The surface that the binder covers on its target, a RelE/ParE family toxin of a type II toxin-antitoxin system from Campylobacterales, is formed by helices and a neighbouring strand near the start of the chain. It mixes hydrophobic side chains with charged and polar ones. The binder is a 94-residue miniprotein that meets it with its first and third helices. All structures and outcomes here come from a computational model, and real binding may differ.

Target sequence: MAMSYNIAYEKKVIKFLKKLAKSAPREFVKIDIFLNESLATCENPCTLPNAKHLQGFNDNRYRWRLGDYRIIGIVKNDTFQVIQIIKVAKRDENTYKGL

Starting binder sequence: EEEEEEDEEVLEAFKELVRRSLKRLKAKLKKLRKKSAGKRDSKKEKIIDKLVDAVDEQADKVDEVGDDDDGVFVKLLTIRIRISKINRMLRALQ

Here is the predicted structure of the unmutated complex.
């Protein structure tokens, strides 16, 4: 029961996903399903096999690999159980830039 | 032609996933509505009723999405974002 997470999106992530939904809808759907059907419902998103803790930040920041994409979010295990998605990017040159 | 059929299948499957999410959210709101009525919390009842109306509005929008629409997946993403907002408000009421 307390195992579900609410997925929240930063504005820049929404902008990226809207562009992806137009240009590559199959990739968009794979990402959406992962966020809203896998991450939101799992017992511990931090221990998923595709998860990696990103050190050097003062928050609980993780990266999930999904095909060619990387999803970066902050896992908040407080009363509200929120995963704040702060970046979605292809794995090439600038994945971690501007974090 | 083959890619078009796969896109239509992806769209219909995705619409069904979104419909299921809306049904689950509405069921949660209705459950909380009964609990609030038992405690005579009329302020919560009014907020919950507005959220149920918002869920019903989103369900109508899913049904209006067609395969010949430009930006169908953008529209469905917008609905997903609205579901997330309603769910946060539901959690704040619990």
């Amino acid at each position: 029961m307390a195992m579900s997470y609410n997925i929240a999106y930063e504005k820049k992530v929404i902008k990226f996903l809207k562009k992806l939904a137009k240009s590559a809808p199959r990739e968009f759907v794979k990402i959406d399903i992962f966020l809203n059907e896998s991450l939101a419902t799992c017992e511990n998103p931090c221990t998923l096999p595709n998860a990696k803790h990103l050190q050097g930040f003062n928050d609980n920041r993780y990266r999930w690999r999904l095909g060619d994409y990387r999803i970066i979010g902050i896992v908040k295990n407080d009363t509200f159980q929120v995963i704040q998605i702060i970046k979605v990017a292809k794995r090439d040159e600038n994945t971690y830039k501007g974090l | 032609e083959e890619e078009e059929e796969e896109d239509e299948e992806v769209l219909e499957a995705f619409k069904e996933l979104v419909r299921r999410s809306l049904k689950r959210l509405k069921a949660k709101l209705k459950k909380l509505r009964k609990k609030s009525a038992g405690k005579r919390d009329s302020k919560k009842e009014k907020i919950i009723d507005k959220l149920v109306d918002a869920v019903d509005e989103q369900a109508d929008k899913v049904d209006e999405v067609g395969d010949d629409d430009d930006g169908v997946f953008v529209k469905l993403l917008t609905i997903r974002i609205r579901i997330s907002k309603i769910n946060r408000m539901l959690r704040a009421l619990q």

In the starting design, the binder's third helix lays Phe73, Val74, Leu77 and Ile81 against the target, followed along the helix by the polar Ser84, Asn87, Arg88 and Arg91. The first helix adds Val10, Phe14 and Leu17, flanked by charged residues. Each mutant is made from the best design so far and compared with it.

With phenylalanine in place of the binder's Ser84, predicted affinity for the target goes down. The serine hydrogen-bonds to the target's Asn6 and to the backbone of Ile7. The ring lies against Asn6, Ile7 and Ala8, and a backbone hydrogen bond to Asn6 is present, but the bond to Ile7 is gone. Covering a polar backbone group without offering it a partner is a likely cost. The serine stays.

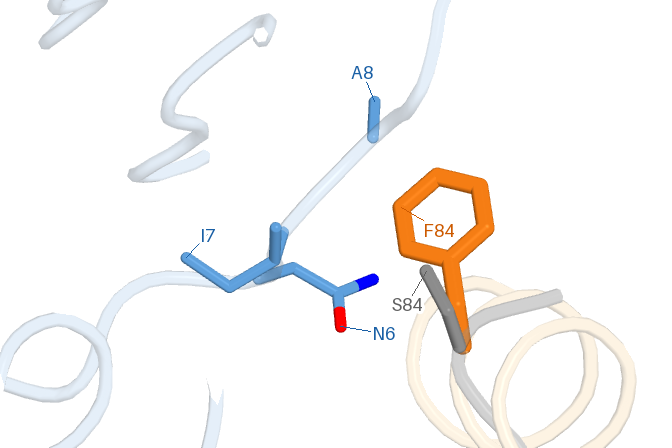
Phenylalanine in place of Ser84 beside the target's Asn6, Ile7 and Ala8, with the old side chain gray, the new one orange and target residues blue. Dashes in these pictures mark polar contacts in a single prediction; only those that persist from model to model count as bonds in the text.

For glutamine in place of Arg80, the model reports impaired binding. The arginine lies along the target's Asp32 and Asn36 and forms salt bridges with Asp32 and Glu37. Glutamine, shorter and neutral, hydrogen-bonds to Asp32 but reaches neither of the others. This acidic patch appears to favor a long, positively charged partner, and Arg80 is kept.

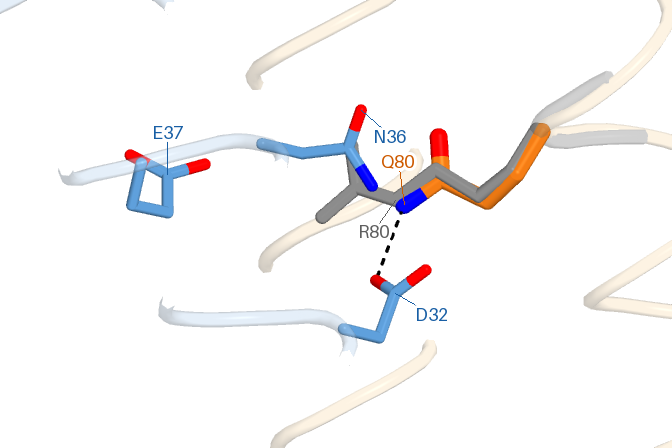
Glutamine in place of Arg80, with the target's Asp32, Asn36 and Glu37.

The mutant with valine in place of Phe73 is expected to associate less readily than the best design so far. The phenyl ring spans a hydrophobic patch made of the target's Ala21, Pro25, Phe28 and Val29, whereas valine reaches only Ala21 and Phe28. Both side chains are nonpolar, so the loss probably comes from leaving part of the patch uncovered. The swap is dropped.

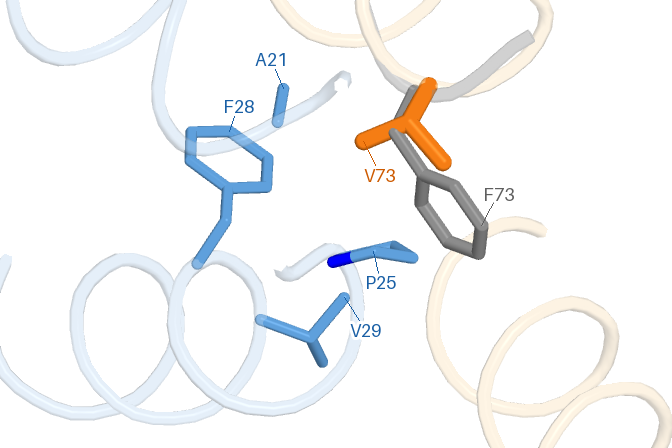
Valine in place of Phe73, with the target's Ala21, Pro25, Phe28 and Val29.

Lysine in place of Thr78 gives a mutant whose predicted binding is enhanced. Old and new side chains alike only graze the target's Lys18, and a second positive charge is no natural partner for it. Farther along the helix, the binder's Asn87 settles against the target's Asn6 while Arg88 leaves it. These contacts do not explain the gain, but Lys78 is carried forward.

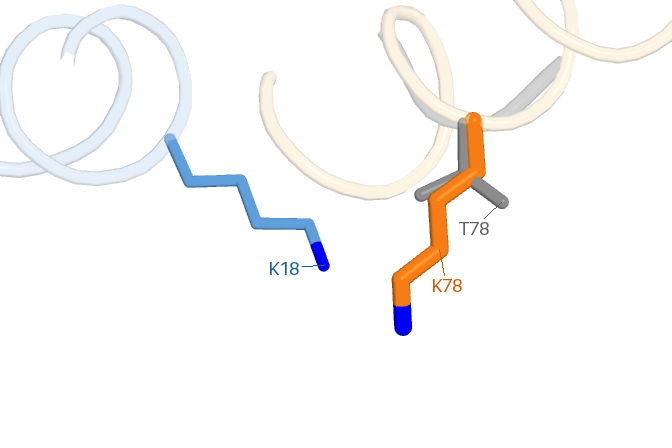
Lysine in place of Thr78, near the target's Lys18.

With lysine in place of Arg24, on the first helix, computed affinity falls. The arginine makes a salt bridge with the target's Glu37, while the lysine finds no lasting contact. Charge alone is evidently not enough here, perhaps because arginine reaches farther and its broad guanidinium group pairs more readily with a carboxylate. Arg24 remains.

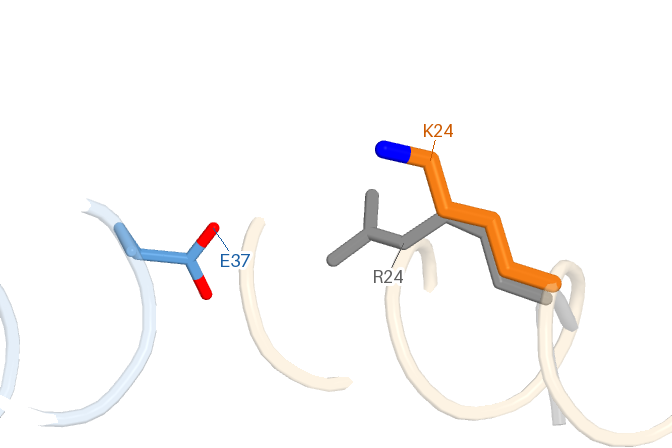
Lysine in place of Arg24, with the target's Glu37.

The model's result for tyrosine in place of Asp7 is essentially unaltered binding. A salt bridge with the target's Arg26 gives way to contact between the ring and Pro25, and the binder's Asn87 loses its hold on Asn6. The new packing may offset the losses, or the salt bridge may be worth little. The swap is not adopted.

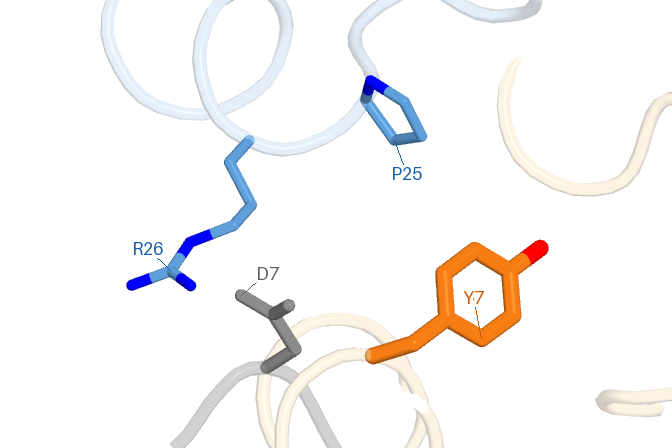
Tyrosine in place of Asp7, with the target's Pro25 and Arg26.

A binder with glycine in place of Arg91 is predicted to associate about as readily as the best design so far. The arginine hydrogen-bonds to the backbone of the target's Ser4, Phe80 and Gln81 and rests against Phe80, which glycine merely brushes. So little change is surprising, and suggests that these bonds at the end of the helix gain little over bonds to water. The design retains Arg91.

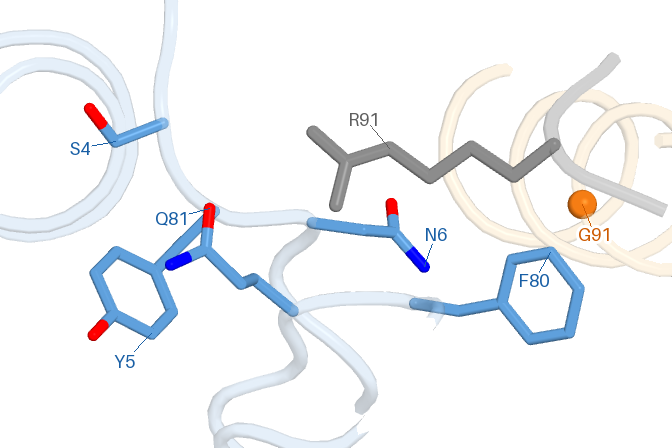
Glycine in place of Arg91, with the target's Ser4, Tyr5, Asn6, Phe80 and Gln81.

In the mutant with asparagine in place of Ser84, modelled binding is enhanced. Asparagine keeps the hydrogen bond to the backbone of the target's Ile7, fits against that residue and adds a hydrogen bond to Asn36. The binder's Arg88 also bonds to the Ile7 backbone and replaces Asn87 against Asn6. Taken with the phenylalanine result, this suggests that the site rewards a compact polar group able to link the target's strand and helix. Asn84 joins the design.

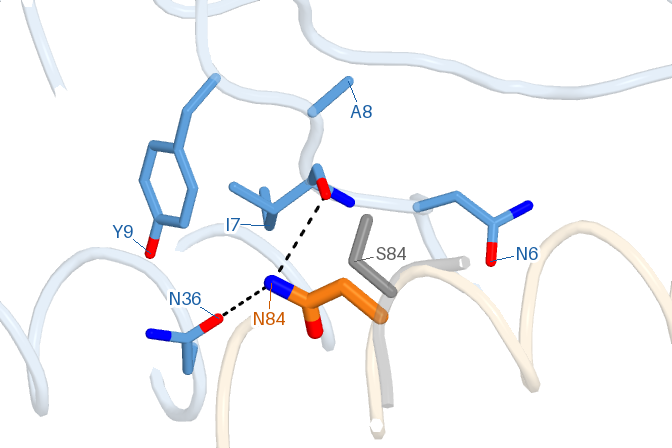
Asparagine in place of Ser84, with the target's Asn6, Ile7, Ala8, Tyr9 and Asn36.

With alanine in place of Lys78, predicted affinity holds steady. The lysine sits close to the like charge of the target's Lys18, and alanine makes no regular contact at all. Since the long side chain can go without penalty, its earlier advantage over threonine is unlikely to come from touching the target. Both lysine and alanine suit a helix better than threonine does, which is one possible reason. Lys78 stays.

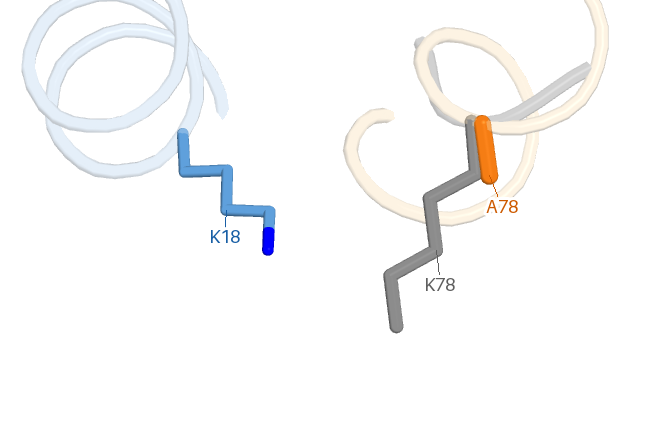
Alanine in place of Lys78, near the target's Lys18.

For methionine in place of Phe14, phenylalanine in place of Leu77, aspartate in place of Lys78 and histidine in place of Asn87, made together, the model reports improved binding. Phe77 keeps the leucine's contacts with the target's Leu17, Lys18 and Phe28 and extends to Tyr9 and Ile14, filling more of the hydrophobic surface. Asp78 replaces a like-charge encounter with a salt bridge to Lys18. Met14 holds the target's Phe28 and Asp32 but gives up Val29, and His87, like the asparagine before it, hardly meets Asn6. The binder's Ala92 also comes to rest on the target's Phe80. The larger ring and the charge reversal are plausible contributors, though no swap can be credited alone. All four are carried forward.

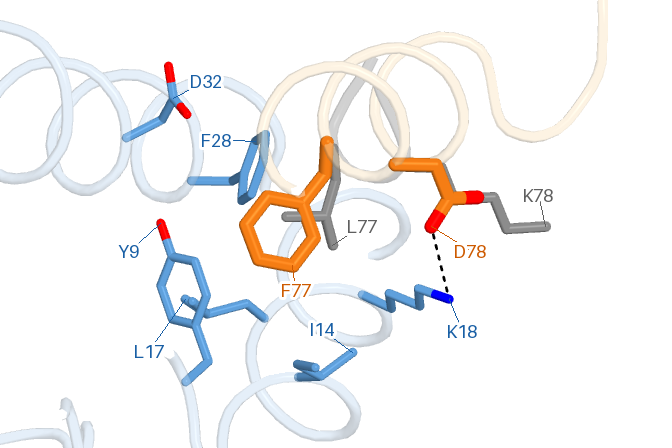
Phenylalanine in place of Leu77 and aspartate in place of Lys78, with the target's Tyr9, Ile14, Leu17, Lys18, Phe28 and Asp32.

The mutant combining serine in place of Asp7, tyrosine in place of Leu17, phenylalanine in place of Ile81 and threonine in place of Arg88 is expected to associate far less readily. Tyr17 adds hydrogen bonds to the target's Asp32 and spreads over Asn36 as well as Ile33 and Glu37. Phe81 meets the same Tyr9 and Ile14 as the isoleucine, Thr88 keeps a hydrogen bond to Asn6 without lying against it, and Ser7 gives up only glancing contacts. Meanwhile the binder's Arg80 loses its salt bridge to Glu37, which pairs with the binder's Arg20, and Phe77 loses Tyr9. The added rings may crowd well-placed neighbours, but the blame cannot be divided. None of the swaps is kept.

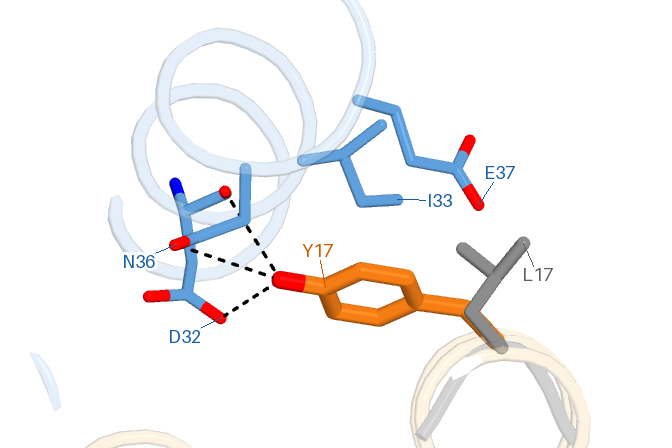
Tyrosine in place of Leu17, with the target's Asp32, Ile33, Asn36 and Glu37.

With valine in place of Glu6, valine in place of Phe73, lysine in place of His87 and lysine in place of Ala92, predicted binding is diminished. Val6 trades a salt bridge with the target's Arg26 for contact with Pro25, and Val73 again lets go of Pro25 and Val29. Lys92 loses the alanine's contact with Phe80, while position 87 stays marginal. Valine at 73 is unfavorable on its own and probably contributes here, although the other swaps may too. The set is discarded.

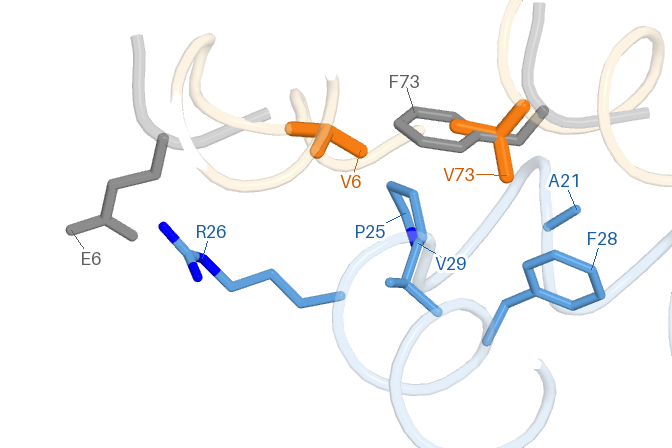
Valines in place of Phe73 and Glu6, with the target's Ala21, Pro25, Arg26, Phe28 and Val29.

Under leucine in place of Met14, glutamate in place of Phe77, glycine in place of Arg88 and isoleucine in place of Ala92, computed affinity drops steeply. Glu77 still touches the target's Leu17 and Phe28, but abandons Tyr9, Ile14 and Lys18 and brings its negative charge near Asp32. Leu14 only skims the target, Gly88 loses the hydrogen bond to Asn6, and Ile92 preserves the contact with Phe80. A carboxylate on a hydrophobic surface beside another acid is the likeliest cause, though it is not tested alone. The design is left as it was.

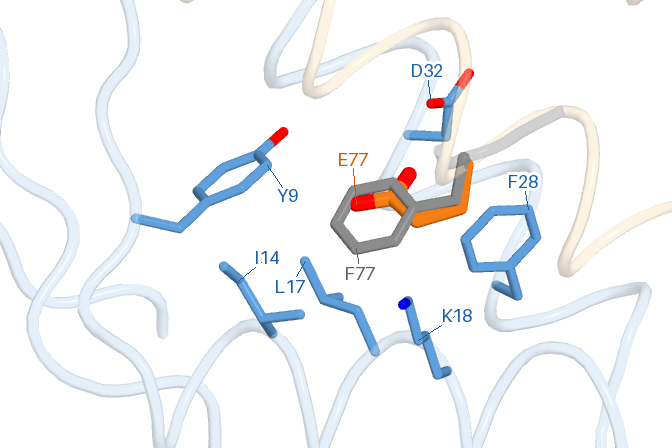
Glutamate in place of Phe77, with the target's Tyr9, Ile14, Leu17, Lys18, Phe28 and Asp32.

For aspartate in place of Glu3, the model finds binding about the same. The glutamate scarcely reaches the target's Arg26, whereas aspartate forms a salt bridge with it. The binder's Glu6 already pairs with that arginine, so another acid may have little to add. The swap is not taken up.

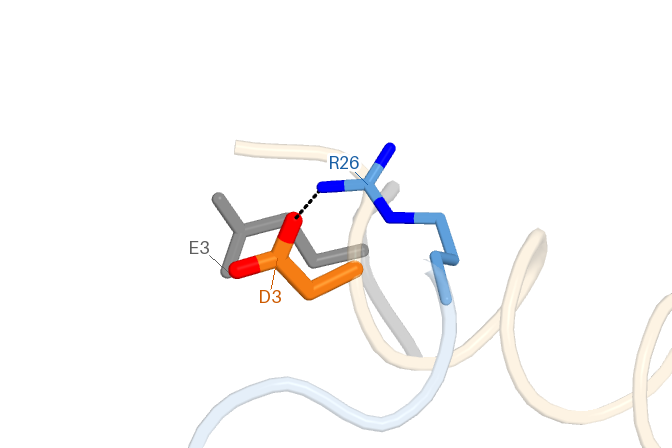
Aspartate in place of Glu3, with the target's Arg26.

The mutant with tryptophan in place of Met14 is predicted to associate less readily than the best design so far. Tryptophan retains the contacts with the target's Phe28 and Asp32, adds Val29 and hydrogen-bonds to Asp32. The contacts therefore do not account for the loss, though the bulky, rigid indole may fit poorly between the two proteins. Met14 is kept.

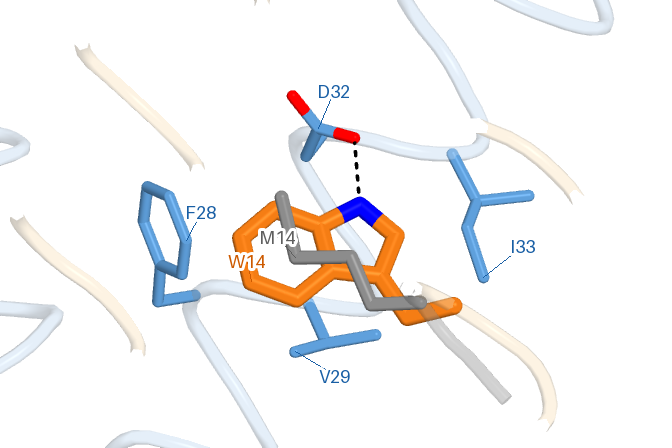
Tryptophan in place of Met14, with the target's Phe28, Val29, Asp32 and Ile33.

Histidine in place of Gly71 leaves modelled binding preserved. This loop glycine has no settled contact with the target, and histidine leans against the target's Lys22. Touching a flexible side chain at the rim presumably buries too little surface to matter, and the glycine stays.

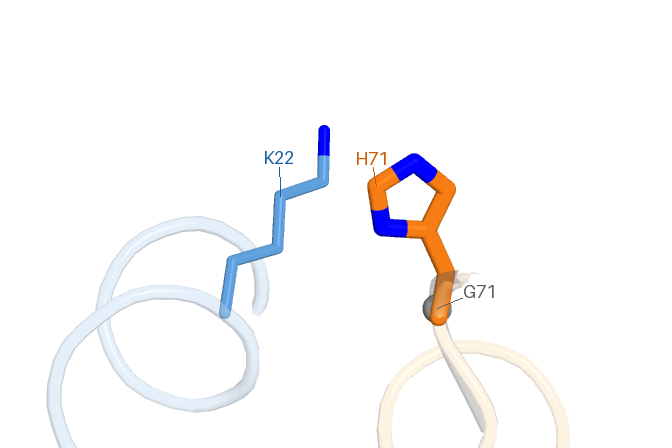
Histidine in place of Gly71, with the target's Lys22.

The best design overall differs from the start by Met14, Phe77, Asp78, Asn84 and His87. Its predicted binding is far better than that of the starting design, and its interface is modelled with confidence.

Final binder sequence: EEEEEEDEEVLEAMKELVRRSLKRLKAKLKKLRKKSAGKRDSKKEKIIDKLVDAVDEQADKVDEVGDDDDGVFVKLFDIRIRINKIHRMLRALQ

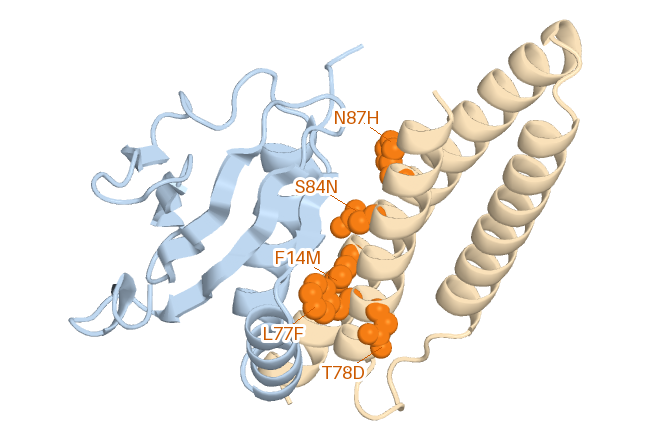
The final complex, with the target pale blue, the binder pale orange and the side chains that differ from the start shown as orange spheres.

For this target, the predictions favor a hydrophobic centre bordered by well-matched polar groups. The centre is best served by a broad ring at binder position 73, over the target's Ala21, Pro25, Phe28 and Val29. The best design extends it with phenylalanine at 77 and a flexible methionine at 14, and sets aspartate at 78 opposite Lys18, although these are supported only as a group. At the border, the predictions favor arginine at 80 and 24 for the acidic patch of Asp32 and Glu37, and asparagine at 84 to link the Ile7 backbone with Asn36.

They argue against a small side chain at 73, a neutral one such as glutamine at 80, lysine at 24, phenylalanine at 84 and tryptophan at 14. Less certainly, they also disfavor an acid at 77 and added rings at 17 and 81. Swaps at the peripheral positions 3, 7, 71 and 91 make little predicted difference, so an extra contact is expected to help only where its position and chemistry suit the target.